# Minibinder mutations against a DUF6879 domain-containing protein

The target is a DUF6879 domain-containing protein from Actinomycetes.

Target sequence: MELISVARRAELIGNARSVLKLELRDHYAVDRELFAAWQVGSTDALGRAAAASRDRVAARVAGGMSLRRVKVVSEPLSEYQRFAFDYSAHAVAAGEDIRWLPRRLTSTVLLPGNDFFVLDDELVIFNVLDGEDNRAEQQLHRDAGTVKLCRSAFDVAWAVAVPHQAYSAP

Starting binder sequence: GKLEILKIYAKDLKNGEILIAEAMEYESSDGDIDLVVDFYIFKDGKLELVDGEYPFESFEQAEELFEEYAKK

Predicted starting complex, target first:
């Protein structure tokens, strides 16, 4: 296991052909400013951020990258996850495959304790948060055991998760 | 969210408020890094975010964004 920077994580993600992401939290501090803008109905900053993210996703998909994401959420959605659902539309439109997994359906699903990426079935990056949902550390794992564990967890979650276009966001 | 503030621009406004712009590295929810300018007003001991997510490619461009915003 190796601790890596955000810059190194961004490099590894950008070089991957297959990116799987599992998200476990009902709130993330990283989006604090965008979430606040959404809460007050400020559309200009949200639109600029969405356009940048949409263009990046579209370019990656056009270049052949496969992007799949499962968002494990509690229902009814937290206000943060309501924002995240609205905001996710741009990535879905650009070709990211996002599915939503209600936490009530995970009681017997074995999931790792932290959010993660699986890159090319070769690498796992865990995104560890602190007690206030701020980014704390990024852990790179290259061992086949961790990769298999996370890939299996992702596959189970993916099979039961609801595609974004079909999710009612209760 | 903010990763690193790279440069700060500030101007006193006629009403006693201070316009502040931060040109910074911003972590996206996708795990990527964007270069953006955010704008704040400092008033009554409080810093309030009033606009943001303006992309920039150079500090010259970031300064131009600040100067243009300050004219509003």
């Amino acid at each position: 296991m190796e601790l890596i920077s955000v810059a190194r994580r961004a490099e590894l993600i950008g070089n991957a052909r297959s990116v799987l992401k599992l998200e476990l939290r009902d709130h993330y501090a990283v989006d604090r400013e965008l979430f606040a803008a959404w809460q007050v109905g400020s559309t200009d900053a949200l639109g600029r951020a969405a356009a940048a993210s949409r263009d990046r996703v579209a370019a990656r998909v056009a270049g052949g990258m496969s992007l799949r994401r499962v968002k494990v959420v509690s229902e009814p959605l937290s206000e943060y996850q309501r924002f995240a659902f609205d905001y996710s539309a741009h990535a879905v439109a650009a070709g990211e495959d996002i599915r939503w997994l209600p936490r009530r359906l995970t009681s017997t699903v074995l999931l790792p304790g932290n959010d993660f990426f699986v890159l090319d079935d070769e690498l796992v990056i865990f995104n560890v948060l602190d007690g206030e949902d701020n980014r704390a550390e990024q852990q790179l794992h290259r061992d086949a055991g961790t990769v298999k564990l996370c890939r299996s967890a992702f596959d189970v979650a993916w099979a039961v998760a609801v595609p974004h276009q079909a999710y009612s966001a209760p | 969210g903010k990763l690193e503030i790279l440069k700060i621009y500030a101007k006193d406004l006629k009403n006693g408020e201070i316009l502040i712009a931060e040109a910074m590295e911003y972590e996206s929810s996708d795990g990527d890094i964007d270069l953006v300018v955010d704008f704040y007003i400092f008033k009554d001991g409080k810093l309030e975010l009033v606009d943001g997510e303006y992309p920039f490619e150079s500090f010259e461009q970031a300064e131009e964004l600040f100067e243009e915003y300050a004219k509003k």

All structures and binding effects described here are computed predictions, not measurements.

## E53F

E53F, in the binder's fourth strand, gives a predicted gain over the starting design. Glu53 lies against target Leu34, Ala45 and Ala49; Phe53 keeps these contacts and also reaches target Glu33. An aromatic ring probably suits this mostly nonpolar patch better than a carboxylate does. The variant becomes the current lead.

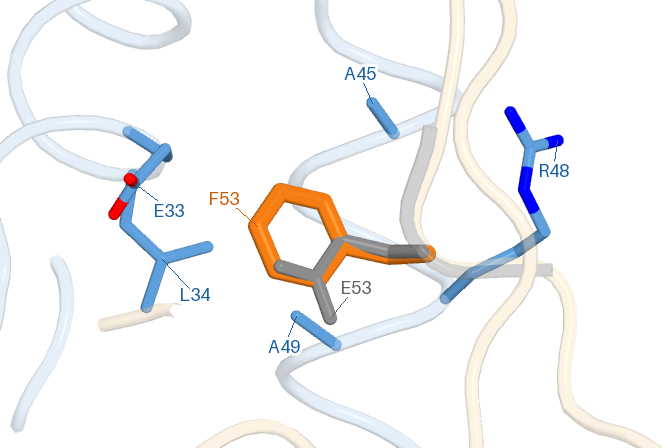
E53F near target Glu33, Leu34, Ala45 and Ala49, with the old side chain in gray, the new one in orange and target residues in blue. Throughout, dashed lines are the polar contacts of just the one model drawn; some don't hold up in repeat predictions, and the text doesn't count them.

## D30V

The loop mutation D30V leaves predicted binding about the same and is not kept. Binder Asp30 forms a salt bridge with target Arg56, whereas valine rests against target Arg56, Arg60 and Leu67. Contacts also shift at the binder's N-terminus, so several effects may cancel.

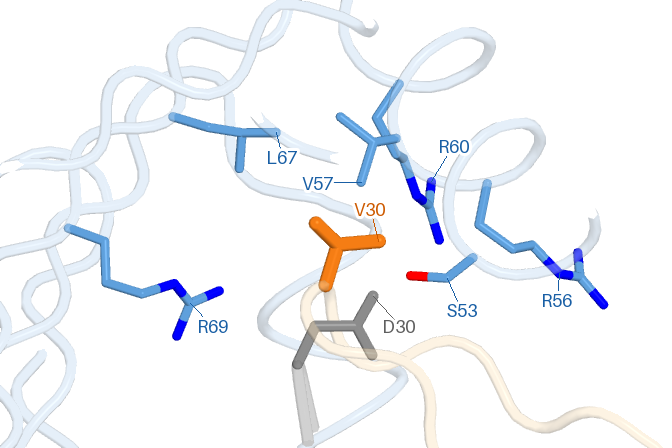
D30V beside target Arg56, Arg60 and Leu67.

## S28T and D30E

Together, S28T and D30E produce a predicted gain, and both enter the current lead. On the binder's second strand, Thr28 grazes target Arg56 as serine did, and also brushes Val30. Binder Glu30 gives up the Arg56 salt bridge for marginal contact with target Ile13, Lys21, Ser53, Arg69 and Phe117. These contacts do not explain the gain, and neither mutation can be credited alone.

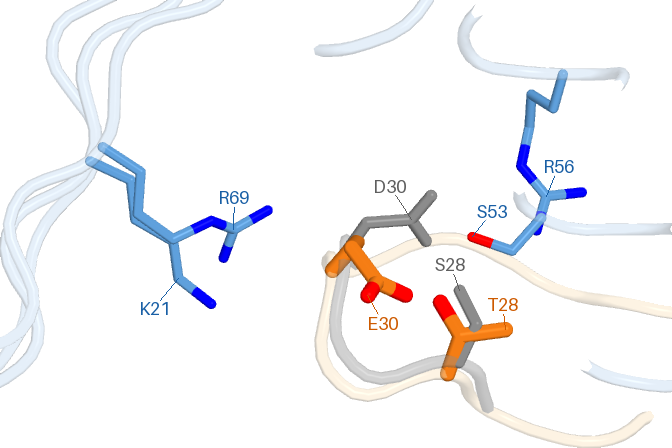
S28T and D30E with target Lys21, Ser53, Arg56 and Arg69.

## F53T

F53T is predicted to be roughly neutral, so Phe53 stays. Threonine loses the ring's contacts with target Glu33 and Leu34, but keeps Ala49, touches Ala45 and hydrogen bonds to the Ala45 backbone. This closer fit to the alanines may compensate for its shorter reach.

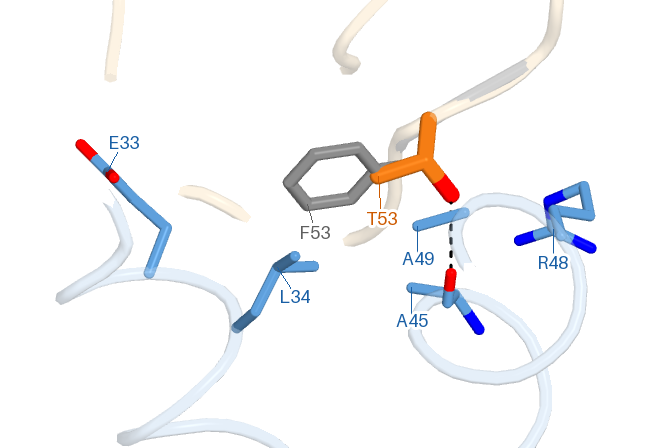
F53T among target Glu33, Leu34, Ala45 and Ala49.

## Y54W

Predicted binding hardly changes with Y54W, and the current lead retains tyrosine. Either ring at this fourth-strand position lies against target Arg48, and the larger one appears to add nothing.

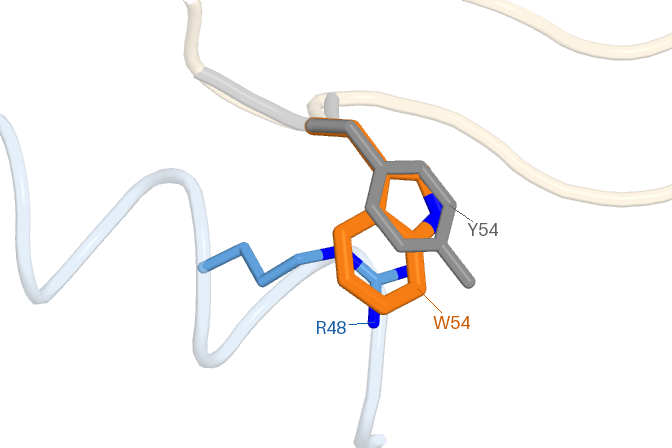
Y54W next to target Arg48.

## E27M

E27M causes a large predicted loss and is discarded. From the binder's second strand, Glu27 touches target Val6 and Val30 and forms salt bridges with Arg9 and Arg135. Methionine still touches the valines and Arg135 but cannot pair with a charge, which suggests that the carboxylate is what matters here.

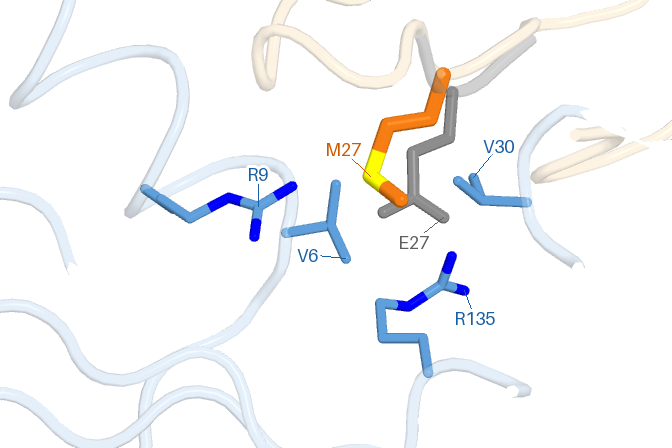
E27M with target Val6, Arg9, Val30 and Arg135.

## Y26A

Y26A makes little predicted difference and is not carried forward. Tyr26, also on the binder's second strand, leans on target Glu33 and hydrogen bonds to it. Alanine has no lasting contact, while binder Leu49 now meets Glu33. Either the tyrosine contributes little or the leucine makes up for it.

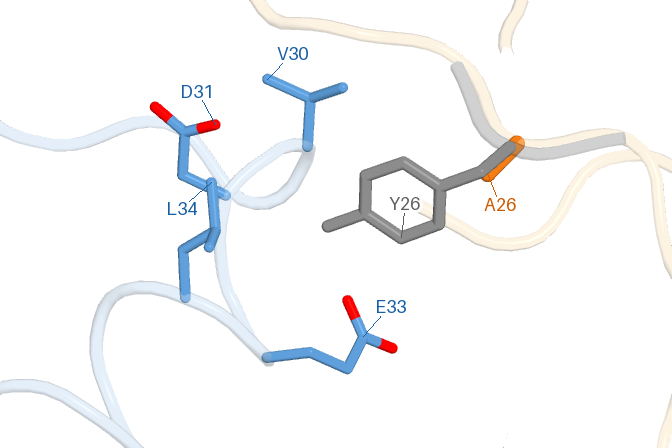
Y26A near target Val30, Asp31, Glu33 and Leu34.

## D32W

A predicted loss follows D32W, so the binder's third strand keeps Asp32. The aspartate forms salt bridges with target Arg56 and Arg60. Tryptophan touches those arginines and extends to target Ile13 and Gly14, but the broader contact apparently cannot replace the charge pairing.

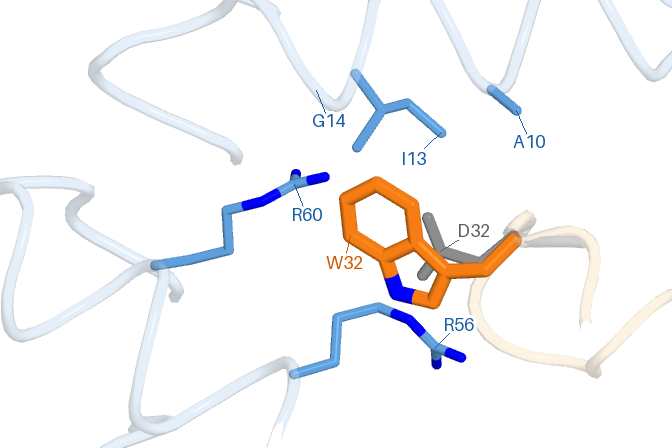
D32W beside target Ile13, Gly14, Arg56 and Arg60.

## D34I

D34I, on the same strand, brings a predicted loss and is dropped. Binder Asp34 forms a salt bridge with target Arg56, which isoleucine only skims. The likely cost is an ion pair removed with almost no nonpolar contact in return.

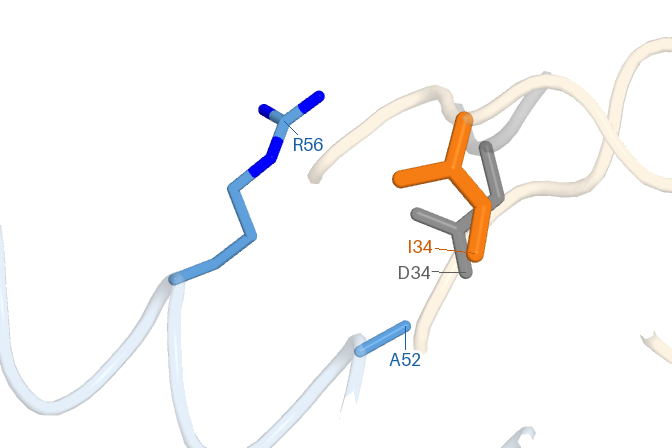
D34I with target Ala52 and Arg56.

## Y54L

With Y54L the result is a predicted loss, and Tyr54 remains. Leucine still contacts target Arg48, so the partner is unchanged. Since tryptophan is tolerated, the position may prefer a flat aromatic face, which can interact favorably with arginine's positive guanidinium group.

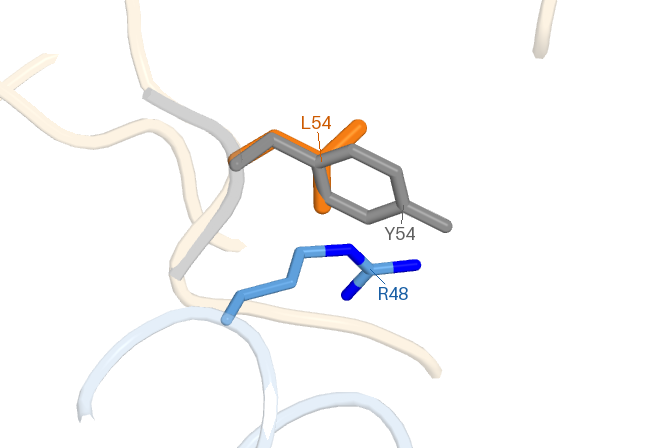
Y54L next to target Arg48.

## D32E and I33Y

Combining D32E and I33Y in the third strand gives a large predicted loss, and neither is kept. Binder Glu32 retains the salt bridge to target Arg56 and adds a hydrogen bond to Ser53, but no longer pairs with Arg60. Binder Tyr33 contacts target Val6 and Ala7 as isoleucine did, but loses Ala10. The binder's Ser29 also picks up target Tyr28 and Asp31, hinting at a shifted loop. The longer acid, the bulkier ring or both could be responsible.

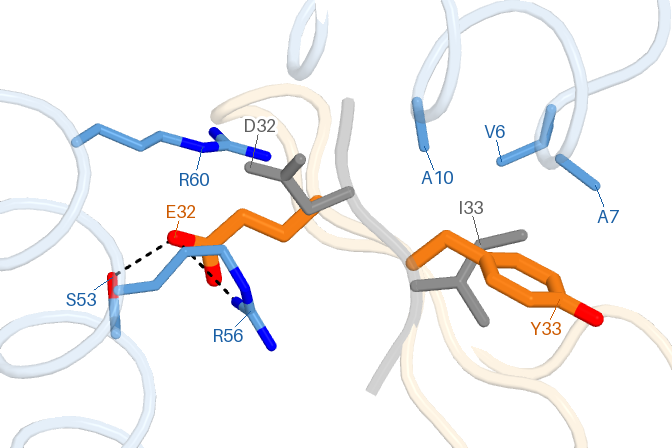
D32E and I33Y with target Val6, Ala7, Ala10, Ser53, Arg56 and Arg60.

## F53N

F53N shows a predicted loss and is set aside. Asparagine keeps target Ala49 but loses Glu33 and Leu34, without the Ala45 contacts that threonine made. Its polar amide is probably a poor match for the patch. Among other shifts, binder Asp51 comes close to target Asp44, where like charges may repel.

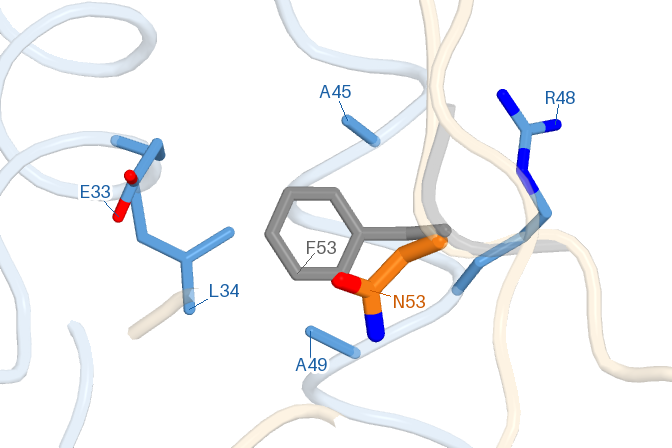
F53N among target Glu33, Leu34, Ala45 and Ala49.

## Y26R

Y26R yields a predicted gain and joins the current lead. Arginine stays against target Glu33 and replaces tyrosine's hydrogen bond with a salt bridge. Because alanine was neutral here, the benefit probably comes from the complementary charge more than from filling space.

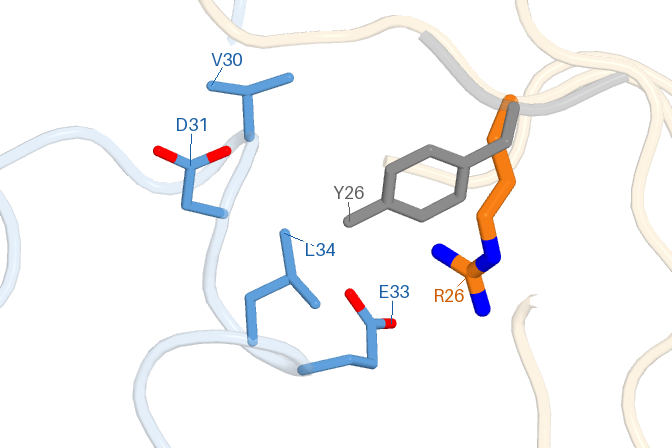
Y26R near target Val30, Asp31, Glu33 and Leu34.

## E30Y and F53N

The variant carrying E30Y and F53N suffers a large predicted loss, leaving the current lead unchanged. Binder Tyr30 settles against target Arg69, Ala91 and Glu96, where glutamate made only glancing contacts. Binder Asn53 hydrogen bonds to the target's Ala45 backbone but again loses Glu33 and Leu34. Elsewhere, binder Arg26 loses its salt bridge to target Glu33, and binder Ile33 leaves target Ala10. F53N was unfavorable alone in an earlier background, so the share due to E30Y is uncertain.

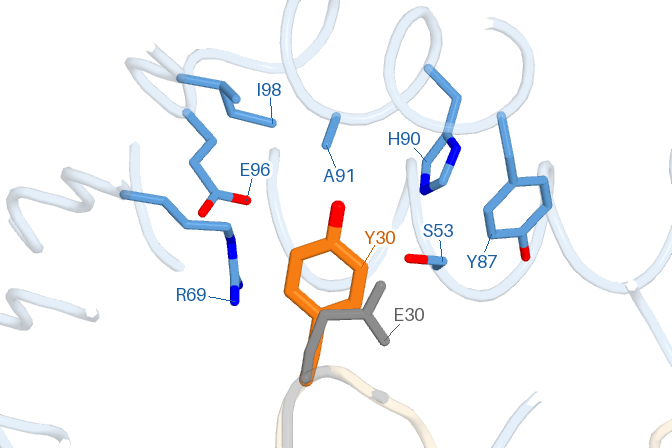
E30Y with target Arg69, Ala91, Glu96 and neighboring residues.

## G1I

At the start of the binder's first strand, G1I leads to a predicted loss and is not adopted. Isoleucine preserves glycine's backbone hydrogen bond to the backbone of target Val30 and adds packing against that residue. The contacts leave this loss unexplained.

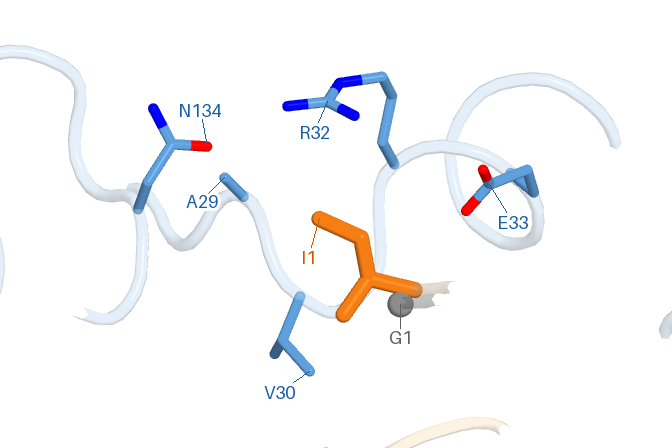
G1I beside target Ala29, Val30, Arg32, Glu33 and Asn134.

## D32A

D32A gives a predicted loss, so Asp32 stays. Alanine still touches target Arg56, but the salt bridges to Arg56 and Arg60 are gone. Backbone hydrogen bonds also rearrange: binder Gly1 and Ser29 release target Val30 and Lys21, while binder Lys2 and Ser29 engage target Arg135 and Arg69. As with tryptophan, the missing charge is a plausible cause.

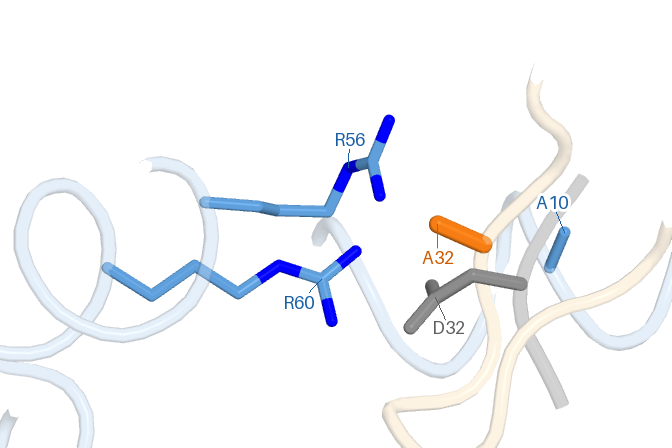
D32A with target Ala10, Arg56 and Arg60.

## G52S

A large predicted loss accompanies G52S in the fourth strand, and glycine is retained. The backbone hydrogen bond to target Arg48 survives, so the contacts offer no explanation. The position may lack room for a side chain or need a backbone shape that glycine adopts more easily.

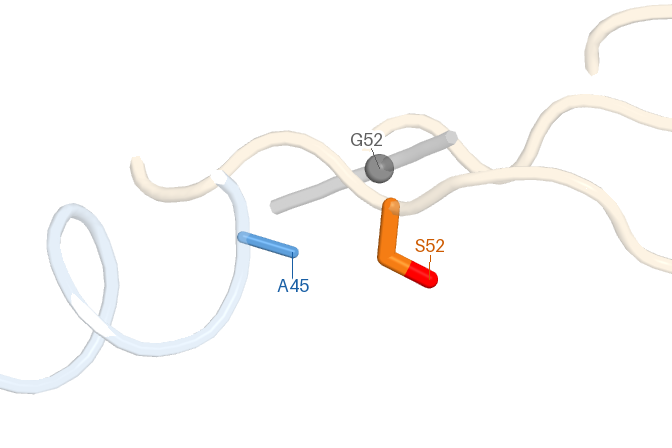
G52S near target Ala45.

## L49H and F53W

Pairing L49H with F53W, both in the fourth strand, results in a predicted loss, and neither is carried forward. Binder Leu49 touches target Glu33, whereas histidine finds no stable partner. Binder Trp53 also leaves Glu33, although it keeps target Leu34 and Ala49, adds Ala45 and Arg48, and makes a backbone hydrogen bond to Arg48. Reduced packing around Glu33 may matter, but the mutations' effects cannot be separated.

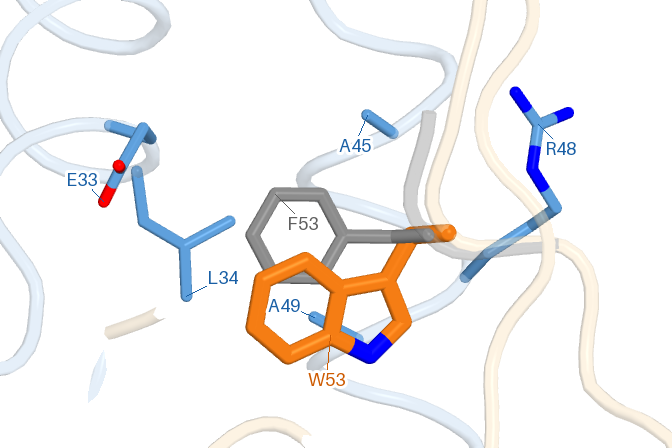
F53W among target Glu33, Leu34, Ala45, Arg48 and Ala49.

## Final design

The best design overall carries Y26R, S28T, D30E and E53F. It shows a large predicted gain over the start, and its interface is modelled with confidence.

Final binder sequence: GKLEILKIYAKDLKNGEILIAEAMERETSEGDIDLVVDFYIFKDGKLELVDGFYPFESFEQAEELFEEYAKK

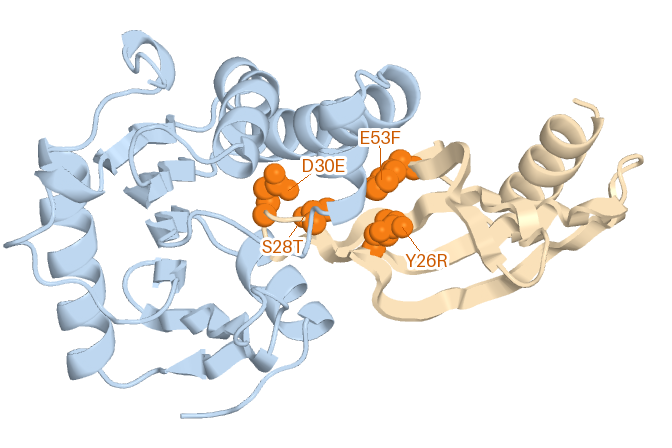
The final complex, with the target in pale blue, the binder in pale orange and side chains that differ from the start as orange spheres.

## What the target wants from a binder

The predictions favor acidic side chains facing the target's arginines: binder Glu27 at Arg9 and Arg135, Asp32 at Arg56 and Arg60, and Asp34 at Arg56. Opposite target Glu33, they favor a positive charge, supplied by binder Arg26.

For packing, they favor phenylalanine at binder position 53 against target Leu34 and Ala49, with threonine about as good, and an aromatic ring at position 54 against target Arg48. Binder Leu3 and Ile33 cover target Val6, binder Leu49 meets target Glu33, and binder Asp51 pairs with target Arg48, though no variant isolates their contributions. Binder Thr28 and Glu30 are favored as a pair for reasons that remain unclear.

The predictions argue against removing the acids at binder positions 27, 32 and 34, placing asparagine at 53 or leucine at 54, and replacing Gly1 with isoleucine or Gly52 with serine. Extra contact from a bulkier side chain does not reliably bring a predicted gain, especially when it displaces a salt bridge.